Mutating a nanobody against a Tylenchina C2 domain-containing protein

The target, a C2 domain-containing protein from Tylenchina, or possibly one domain of it: MEIGEICVPLKDLTQLHTKKEVRIVEELKFKTNAKKVGKISITTAIQNKVLTVGIIKVDDLPKWGIIGAPDVCVRVKIFQEGAKESIQVKHSRVIKSTCSAVYKESIAFLIQAKPADLTKTQVTVSVHDTSRSATGDDIIGSVFLGPHSIDKSEGEQWKNTIEHLGKEYKGSHNLKPPSINNHNPEVHVSETHSDSEE

The starting nanobody, numbered sequentially along the chain: QVQLQESGGGLVQAGGSLRLSCAASRSISSFDAMNWYRQPPGMQRELVATIASNGDTDYADSVKGRFTISRDRARNTVYLQMNSLKPEDTGVYYCNALDLGGFGEPPQNYWGQGTQVTVSS

All structures and binding changes here are computed predictions, not laboratory measurements.

Let's talk about G101R+P107V. Both positions are in the binder's CDR3, where G101 grazes target K90 and P107 grazes target A108. The pair is predicted to help binding, and it becomes the running best. The new side chains stay at the same margins, while binder F103 gains contact with target S106. The loop may have settled differently, but this mutant cannot tell us which mutation is responsible.

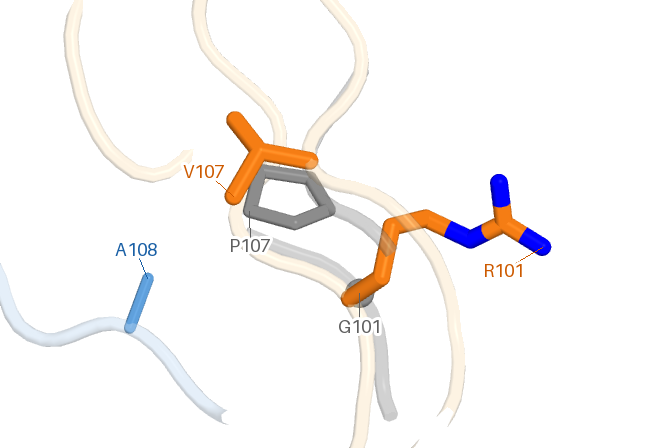
G101R+P107V near target A108, with old side chains in gray, new ones in orange and target residues in blue. These views use one predicted model apiece and draw its polar contacts as dashes; the text goes by what most predictions agree on, which may be fewer bonds.

Next is L98F+F103L, also in CDR3. Binder L98 rests against target V50, and F103 lies across target S92, Y103, E105, S106 and I107. The predicted effect on affinity is strongly detrimental. The mutant has no reliable placement on the target, so we have no new contacts to read. A ring at 98 may crowd V50, or leucine at 103 may cover too little surface.

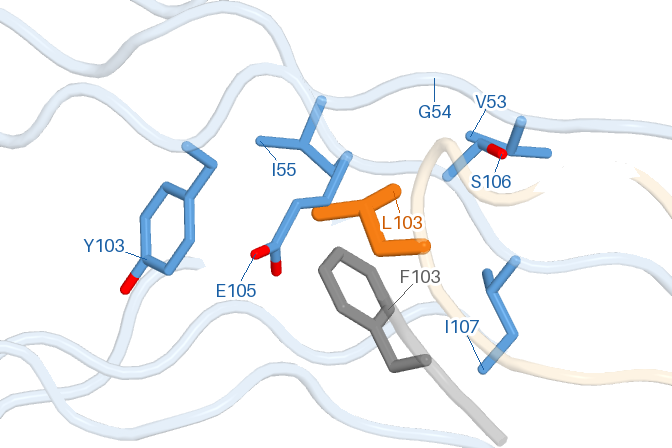
F103L overlaid on the earlier design's pose, with target V53, G54, I55, Y103, E105, S106 and I107.

Now take L100I+F103R. In CDR3, L100 sits on a hydrophobic patch formed by target V50, A108, F109 and L110, while F103 spans target S92, Y103 and E105 to I107. Given these mutations, the binder will likely bind much worse. I100 no longer reaches V50. R103 forms a salt bridge with target E105 and touches S92 and R93, but leaves Y103, S106 and I107. The new charge pair apparently cannot make up for what is lost at the two positions.

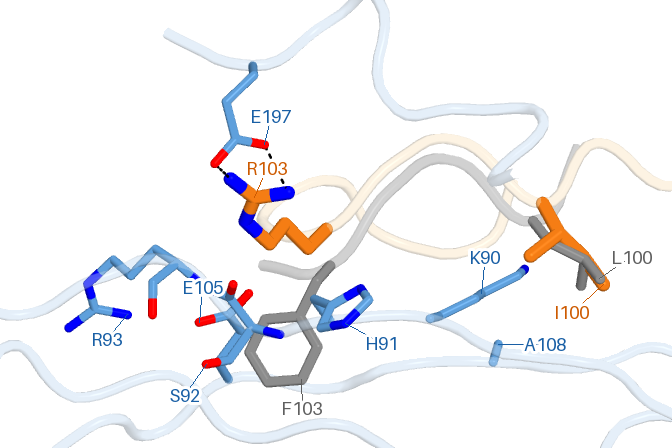
L100I+F103R among target K90, H91, S92, R93, E105, A108 and E197.

Let's talk about R101G, which restores the original residue where the binder's arginine only brushes target K90. It is predicted to help binding, and the new running best differs from the start by P107V alone. That isolates the valine as a gain. G101 brushes K90 just as arginine did, so the contacts explain little. Glycine may let the loop bend more easily, and it removes a positive charge near a lysine.

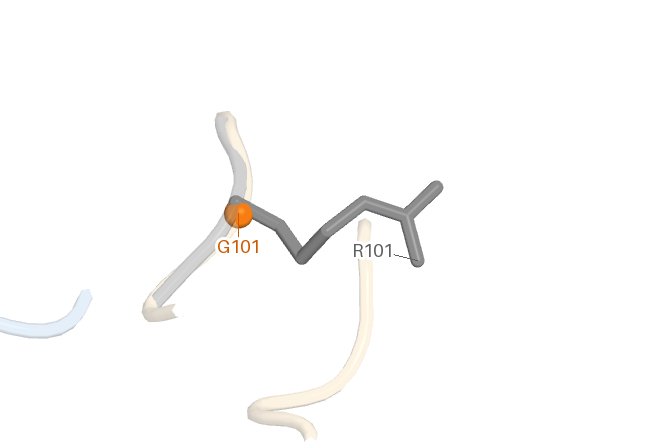
R101G, with no target residue near enough to be drawn.

A52W+S53T takes us to CDR2. Binder A52 lies just within reach of target L110, and S53 has no lasting contact. The expected effect on affinity is strongly detrimental. No dependable complex emerges. Tryptophan is far larger than alanine and may not fit beside L110, although the threonine could also contribute.

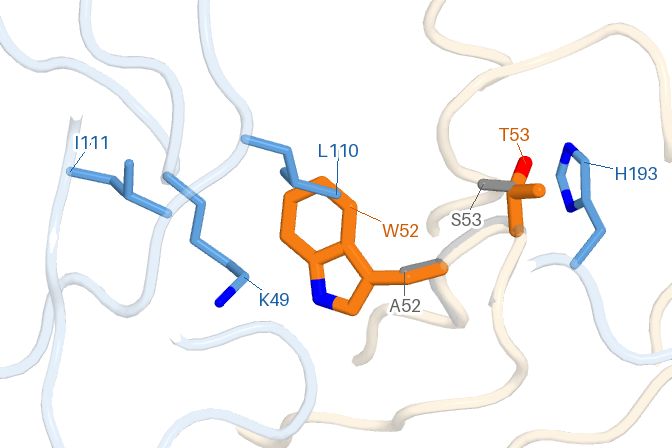
A52W+S53T superimposed on the earlier design's pose, with target K49, L110, I111 and H193.

Consider D56I+F103R. Binder D56, in CDR2, forms a salt bridge with target K84, and F103 covers target S92, R93, Y103 and E105 to I107. With this pair, the binder will likely bind much worse. I56 still touches K84 but cannot pair with its charge. R103 bridges to target E105 and hydrogen-bonds to the backbone of H91, yet again leaves Y103, S106 and I107. Binder G104 also loses its backbone hydrogen bond to target S106. Both arginine mutants suggest that polar bonds are a poor substitute for the ring, though each carries a second mutation.

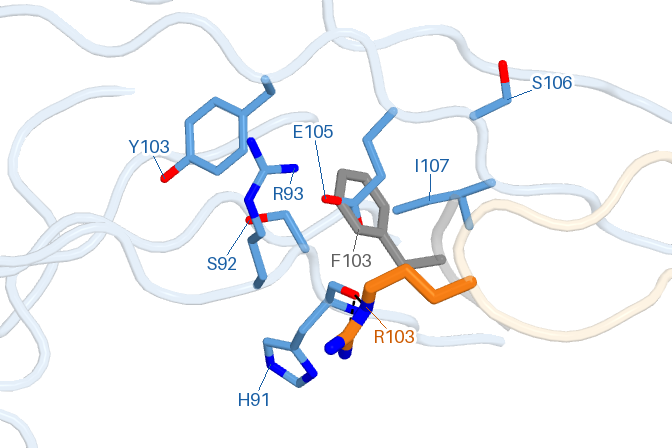
F103R beside target H91, S92, R93, Y103, E105, S106 and I107.

Let's talk about G104H. This CDR3 glycine makes a backbone-to-backbone hydrogen bond with S106, in a target strand. The mutation is predicted to hurt binding badly. H104 lies against target R93 instead, binder F103 loses target Y103 and S106, and even the distant bond from the binder's Y59 backbone to target K114 disappears. Glycine probably lets the loop approach the strand in a way that a bulky residue cannot.

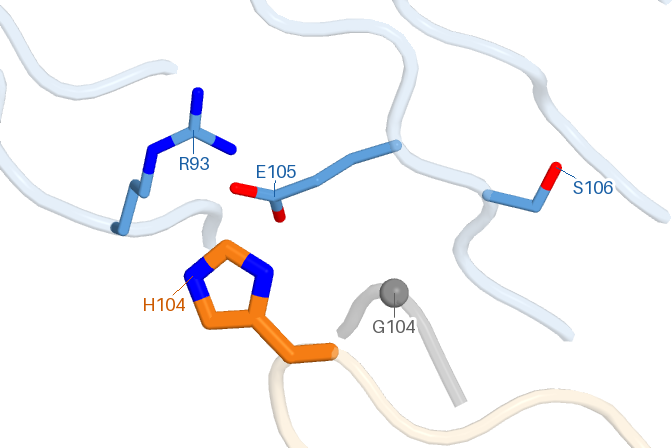
G104H with target R93, E105 and S106.

The next mutant is Y59V+F103W. Binder Y59, in CDR2, hydrogen-bonds through its backbone to target K114, and F103 contacts target S92, R93, Y103 and E105 to I107. The predicted effect on affinity is beneficial, and both mutations join P107V in the running best. V59 keeps the backbone bond, which needs no particular side chain. W103 gives up target R93, Y103 and S106, retains S92, E105 and I107, and reaches I55, V74 and H91. It also hydrogen-bonds to E105. Tryptophan offers a broad hydrophobic face together with a hydrogen-bond donor, which plausibly suits this mixed surface, but its effect is not separated from that of Y59V.

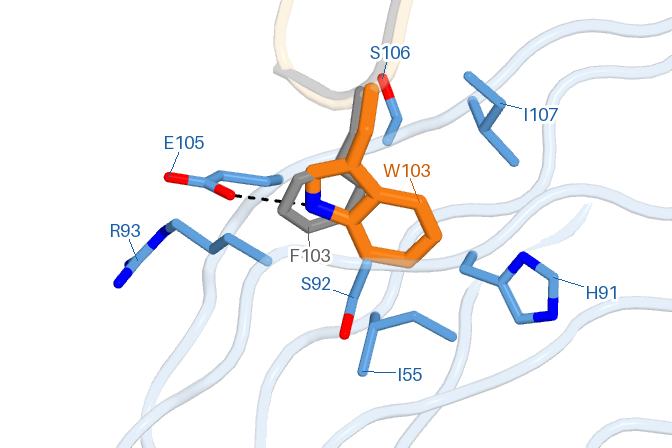
F103W among target I55, H91, S92, R93, E105, S106 and I107.

G101T replaces the CDR3 glycine that lightly touches target K90 and I107. If the binder is given this mutation, it will likely bind much worse. T101 makes no consistent contact. Binder P106 gains target S106, but W103 loses target I55 and H91, and V59 loses its bond to target K114. Since glycine also outperforms arginine here, its value probably lies in the loop shape it permits.

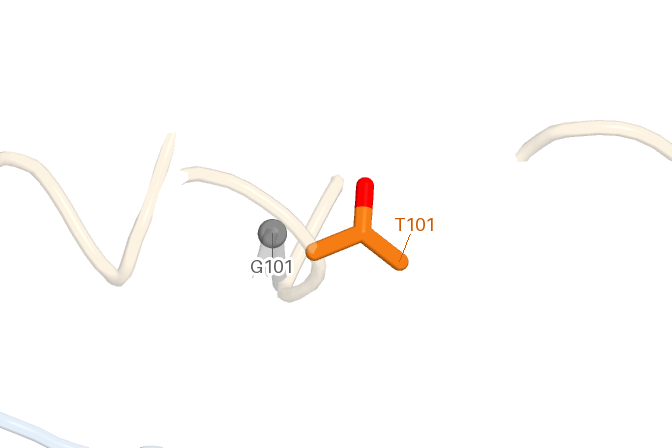
G101T, with no target residue close enough to appear.

Let's talk about L98K+L100M. Both CDR3 leucines touch target V50, and L100 also covers A108, F109 and L110. The pair is predicted to hurt binding severely, and the binder's position on the target becomes uncertain. Lysine brings a charge to a hydrophobic contact, and methionine is longer and more flexible than leucine. Either could unsettle the fit.

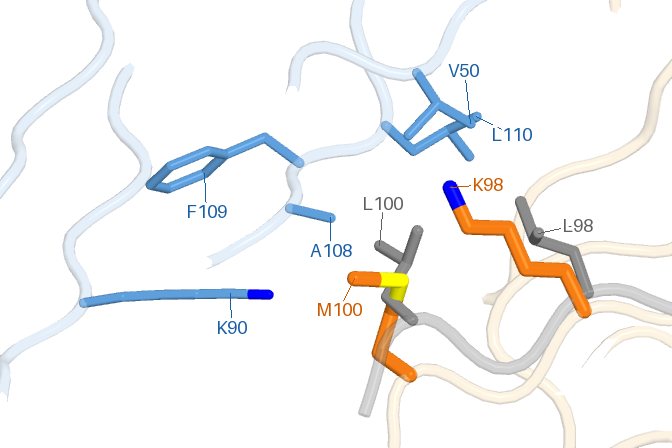
L98K+L100M placed on the earlier design's pose, with target V50, K90, A108, F109 and L110.

In N54E+G101W, the starting points are binder N54 in CDR2, whose backbone hydrogen-bonds to target K84, and G101, at the edge of target K90 and I107. The expected effect on affinity is strongly detrimental. No trustworthy arrangement of the two proteins is found. A glutamate near a lysine looks reasonable, but its own effect is hidden here. Tryptophan at 101 may distort the loop, as smaller replacements seem to do.

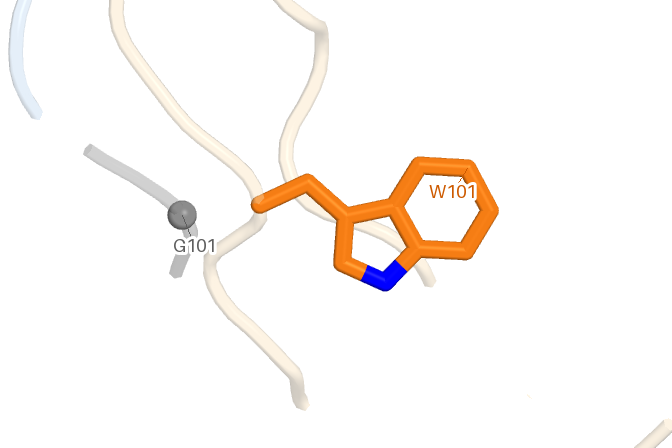
G101W overlaid on the earlier design's pose, with no target residue in drawing range.

L98Y+L100V changes the two leucines that meet at target V50, with L100 extending over A108 to L110. With these mutations, the binder will likely bind far worse. The modelled complex is too uncertain to give contacts. Tyrosine may be too bulky at 98, and valine may be too short to span the patch from 100.

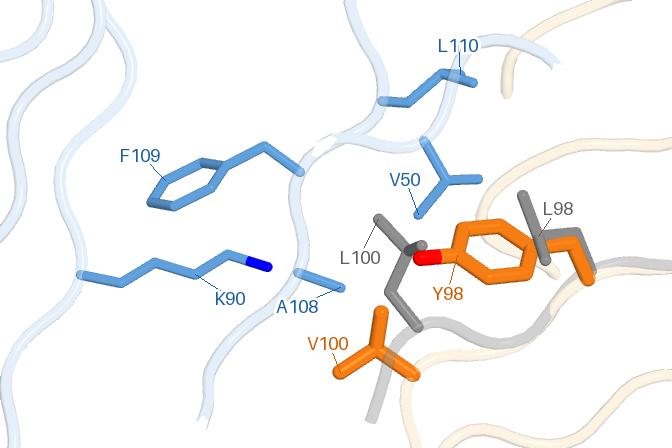
L98Y+L100V set on the earlier design's pose, with target V50, K90, A108, F109 and L110.

Let's talk about D56Y+W103L. In the running best, binder D56 leans against target K84, while W103 contacts target I55, V74, H91, S92 and I107 and hydrogen-bonds to E105. The pair is predicted to hurt binding greatly, with no convincing binding mode. Leucine can neither match the indole's surface nor donate its hydrogen bond, which is a likely cause. Tyrosine at 56 also removes a negative charge beside the lysine.

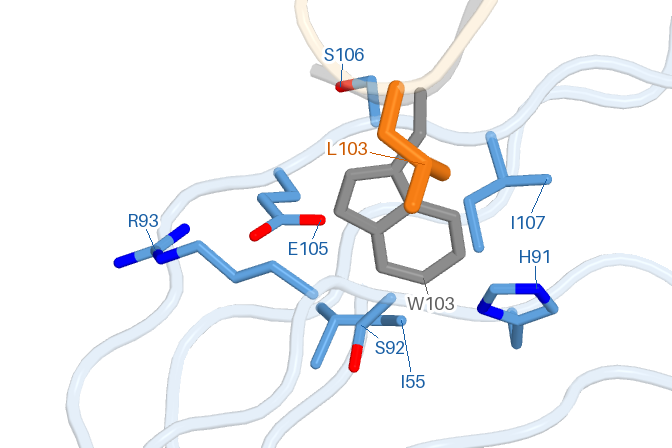
W103L with target I55, H91, S92, R93, E105, S106 and I107.

Now consider D56E+E105R. Binder D56 touches target K84, and the binder's own E105, in CDR3, only skims target S106. The predicted effect on affinity is strongly detrimental. The mutant does not dock reliably, and the modest old contacts do not explain why. D56E keeps its charge and only lengthens the side chain, whereas E105R reverses a charge on a loop facing target K90 and R93. Repulsion is possible, but neither mutation is tested alone.

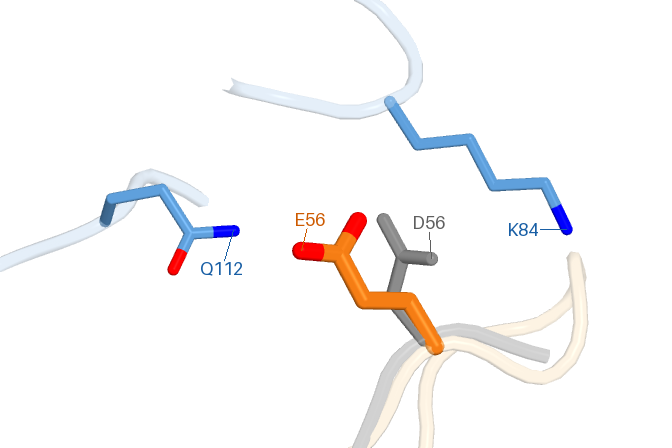
D56E superimposed on the earlier design's pose, with target K84 and Q112.

L100I now comes by itself, replacing the binder leucine that spans target V50, A108, F109 and L110. Given this mutation, the binder will likely bind much worse. I100 keeps A108, F109 and L110 but again misses V50. Isoleucine has the same atoms as leucine and branches closer to the backbone, so the patch appears to select for shape as well as hydrophobicity.

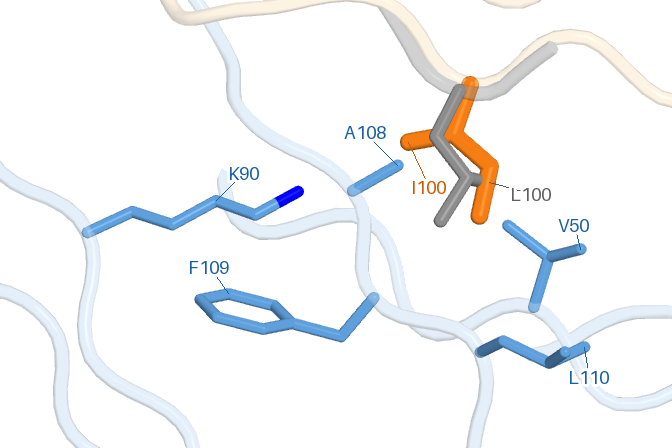
L100I against target V50, K90, A108, F109 and L110.

Let's talk about L100R, at the same position over target V50 and A108 to L110. It is predicted to hurt binding severely, and no well-defined complex remains. Arginine is long and charged. It probably fits the hydrophobic patch poorly, and the nearby target K90 may repel it.

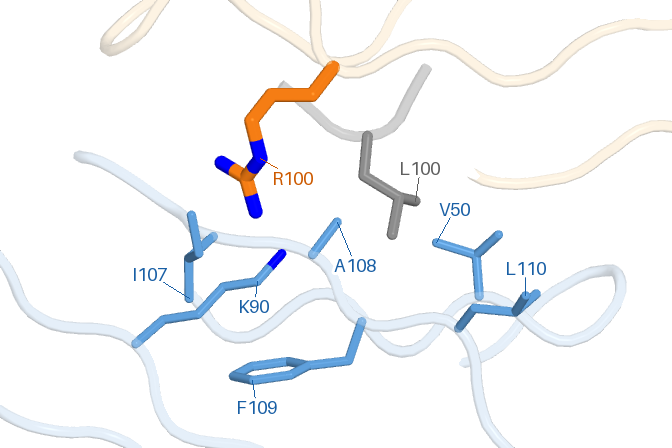
L100R placed on the earlier design's pose, with target V50, K90, I107, A108, F109 and L110.

L100N+G104K alters the binder leucine on that patch and the glycine whose backbone bonds to target S106. The expected effect on affinity is strongly detrimental. The binder's placement is again unreliable. Asparagine resembles leucine in outline but is polar, and lysine adds bulk where histidine was not tolerated, so both may contribute.

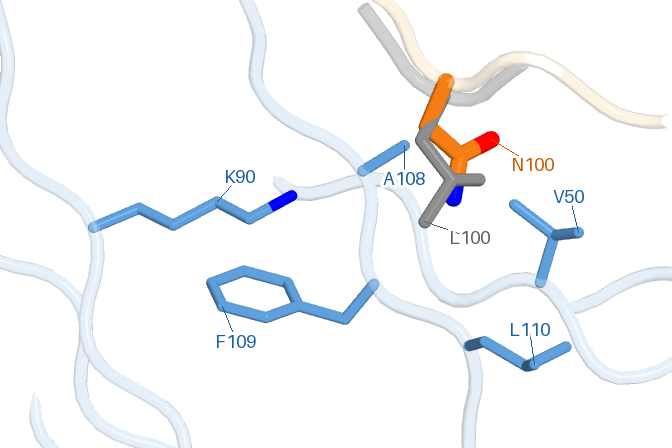
L100N overlaid on the earlier design's pose, with target V50, K90, A108, F109 and L110.

Take V59I+L98S. Binder V59 holds target K114 through a backbone hydrogen bond, and L98 lies against target V50. With this pair, the binder will likely bind far worse. No credible docking is obtained. Isoleucine could in principle keep the backbone bond, so suspicion falls on the small, polar serine, which would cover V50 poorly. That remains an inference.

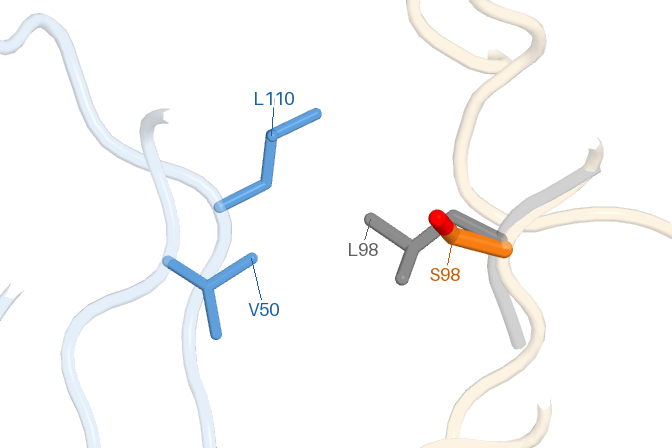
L98S set on the earlier design's pose, with target V50 and L110.

The best design overall carries Y59V+F103W+P107V. It is predicted to bind far better than the starting nanobody, with a confidently modelled interface.

Its sequence is: QVQLQESGGGLVQAGGSLRLSCAASRSISSFDAMNWYRQPPGMQRELVATIASNGDTDVADSVKGRFTISRDRARNTVYLQMNSLKPEDTGVYYCNALDLGGWGEPVQNYWGQGTQVTVSS

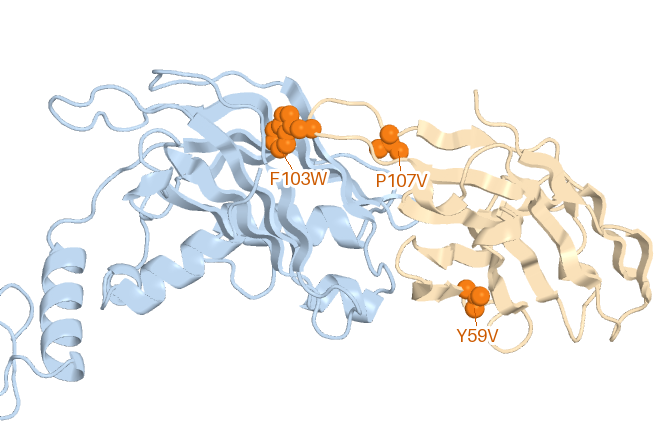
The whole final complex, with the target in pale blue, the binder in pale orange and the side chains that differ from the start as orange spheres.

The predictions favor a CDR3 that fits hydrophobic side chains against the target's strands. Binder position 100 wants leucine to span target V50, A108, F109 and L110, and even isoleucine falls well short. Leucine is also favored at 98, beside V50, though its replacements all come with other mutations. Position 103 favors a large aromatic residue. Tryptophan, introduced together with V59, reaches target I55, V74, H91 and I107 and hydrogen-bonds to E105. Glycine is preferred at binder 101 and 104, probably for loop shape and for the backbone bond from 104 to target S106. Valine does better than proline at binder 107, for reasons the contacts leave unclear.

Around this core, the modelled interface meets the target's loop lysines with acidic side chains and backbone bonds. Binder D58 pairs with target K49 and K114, D61 pairs with K114, and D56 lies against K84. The backbones of binder N54 and V59 bond to target K84 and K114, respectively, while binder Y37, L47 and T50 rest against target N48 or K49.

The predictions argue against adding side chains at binder 101 or 104 and against changing the shape or charge at 100. With less certainty, because the mutations come in pairs, they also argue against leucine or arginine at 103, bulk at 52, and replacing L98 or D56.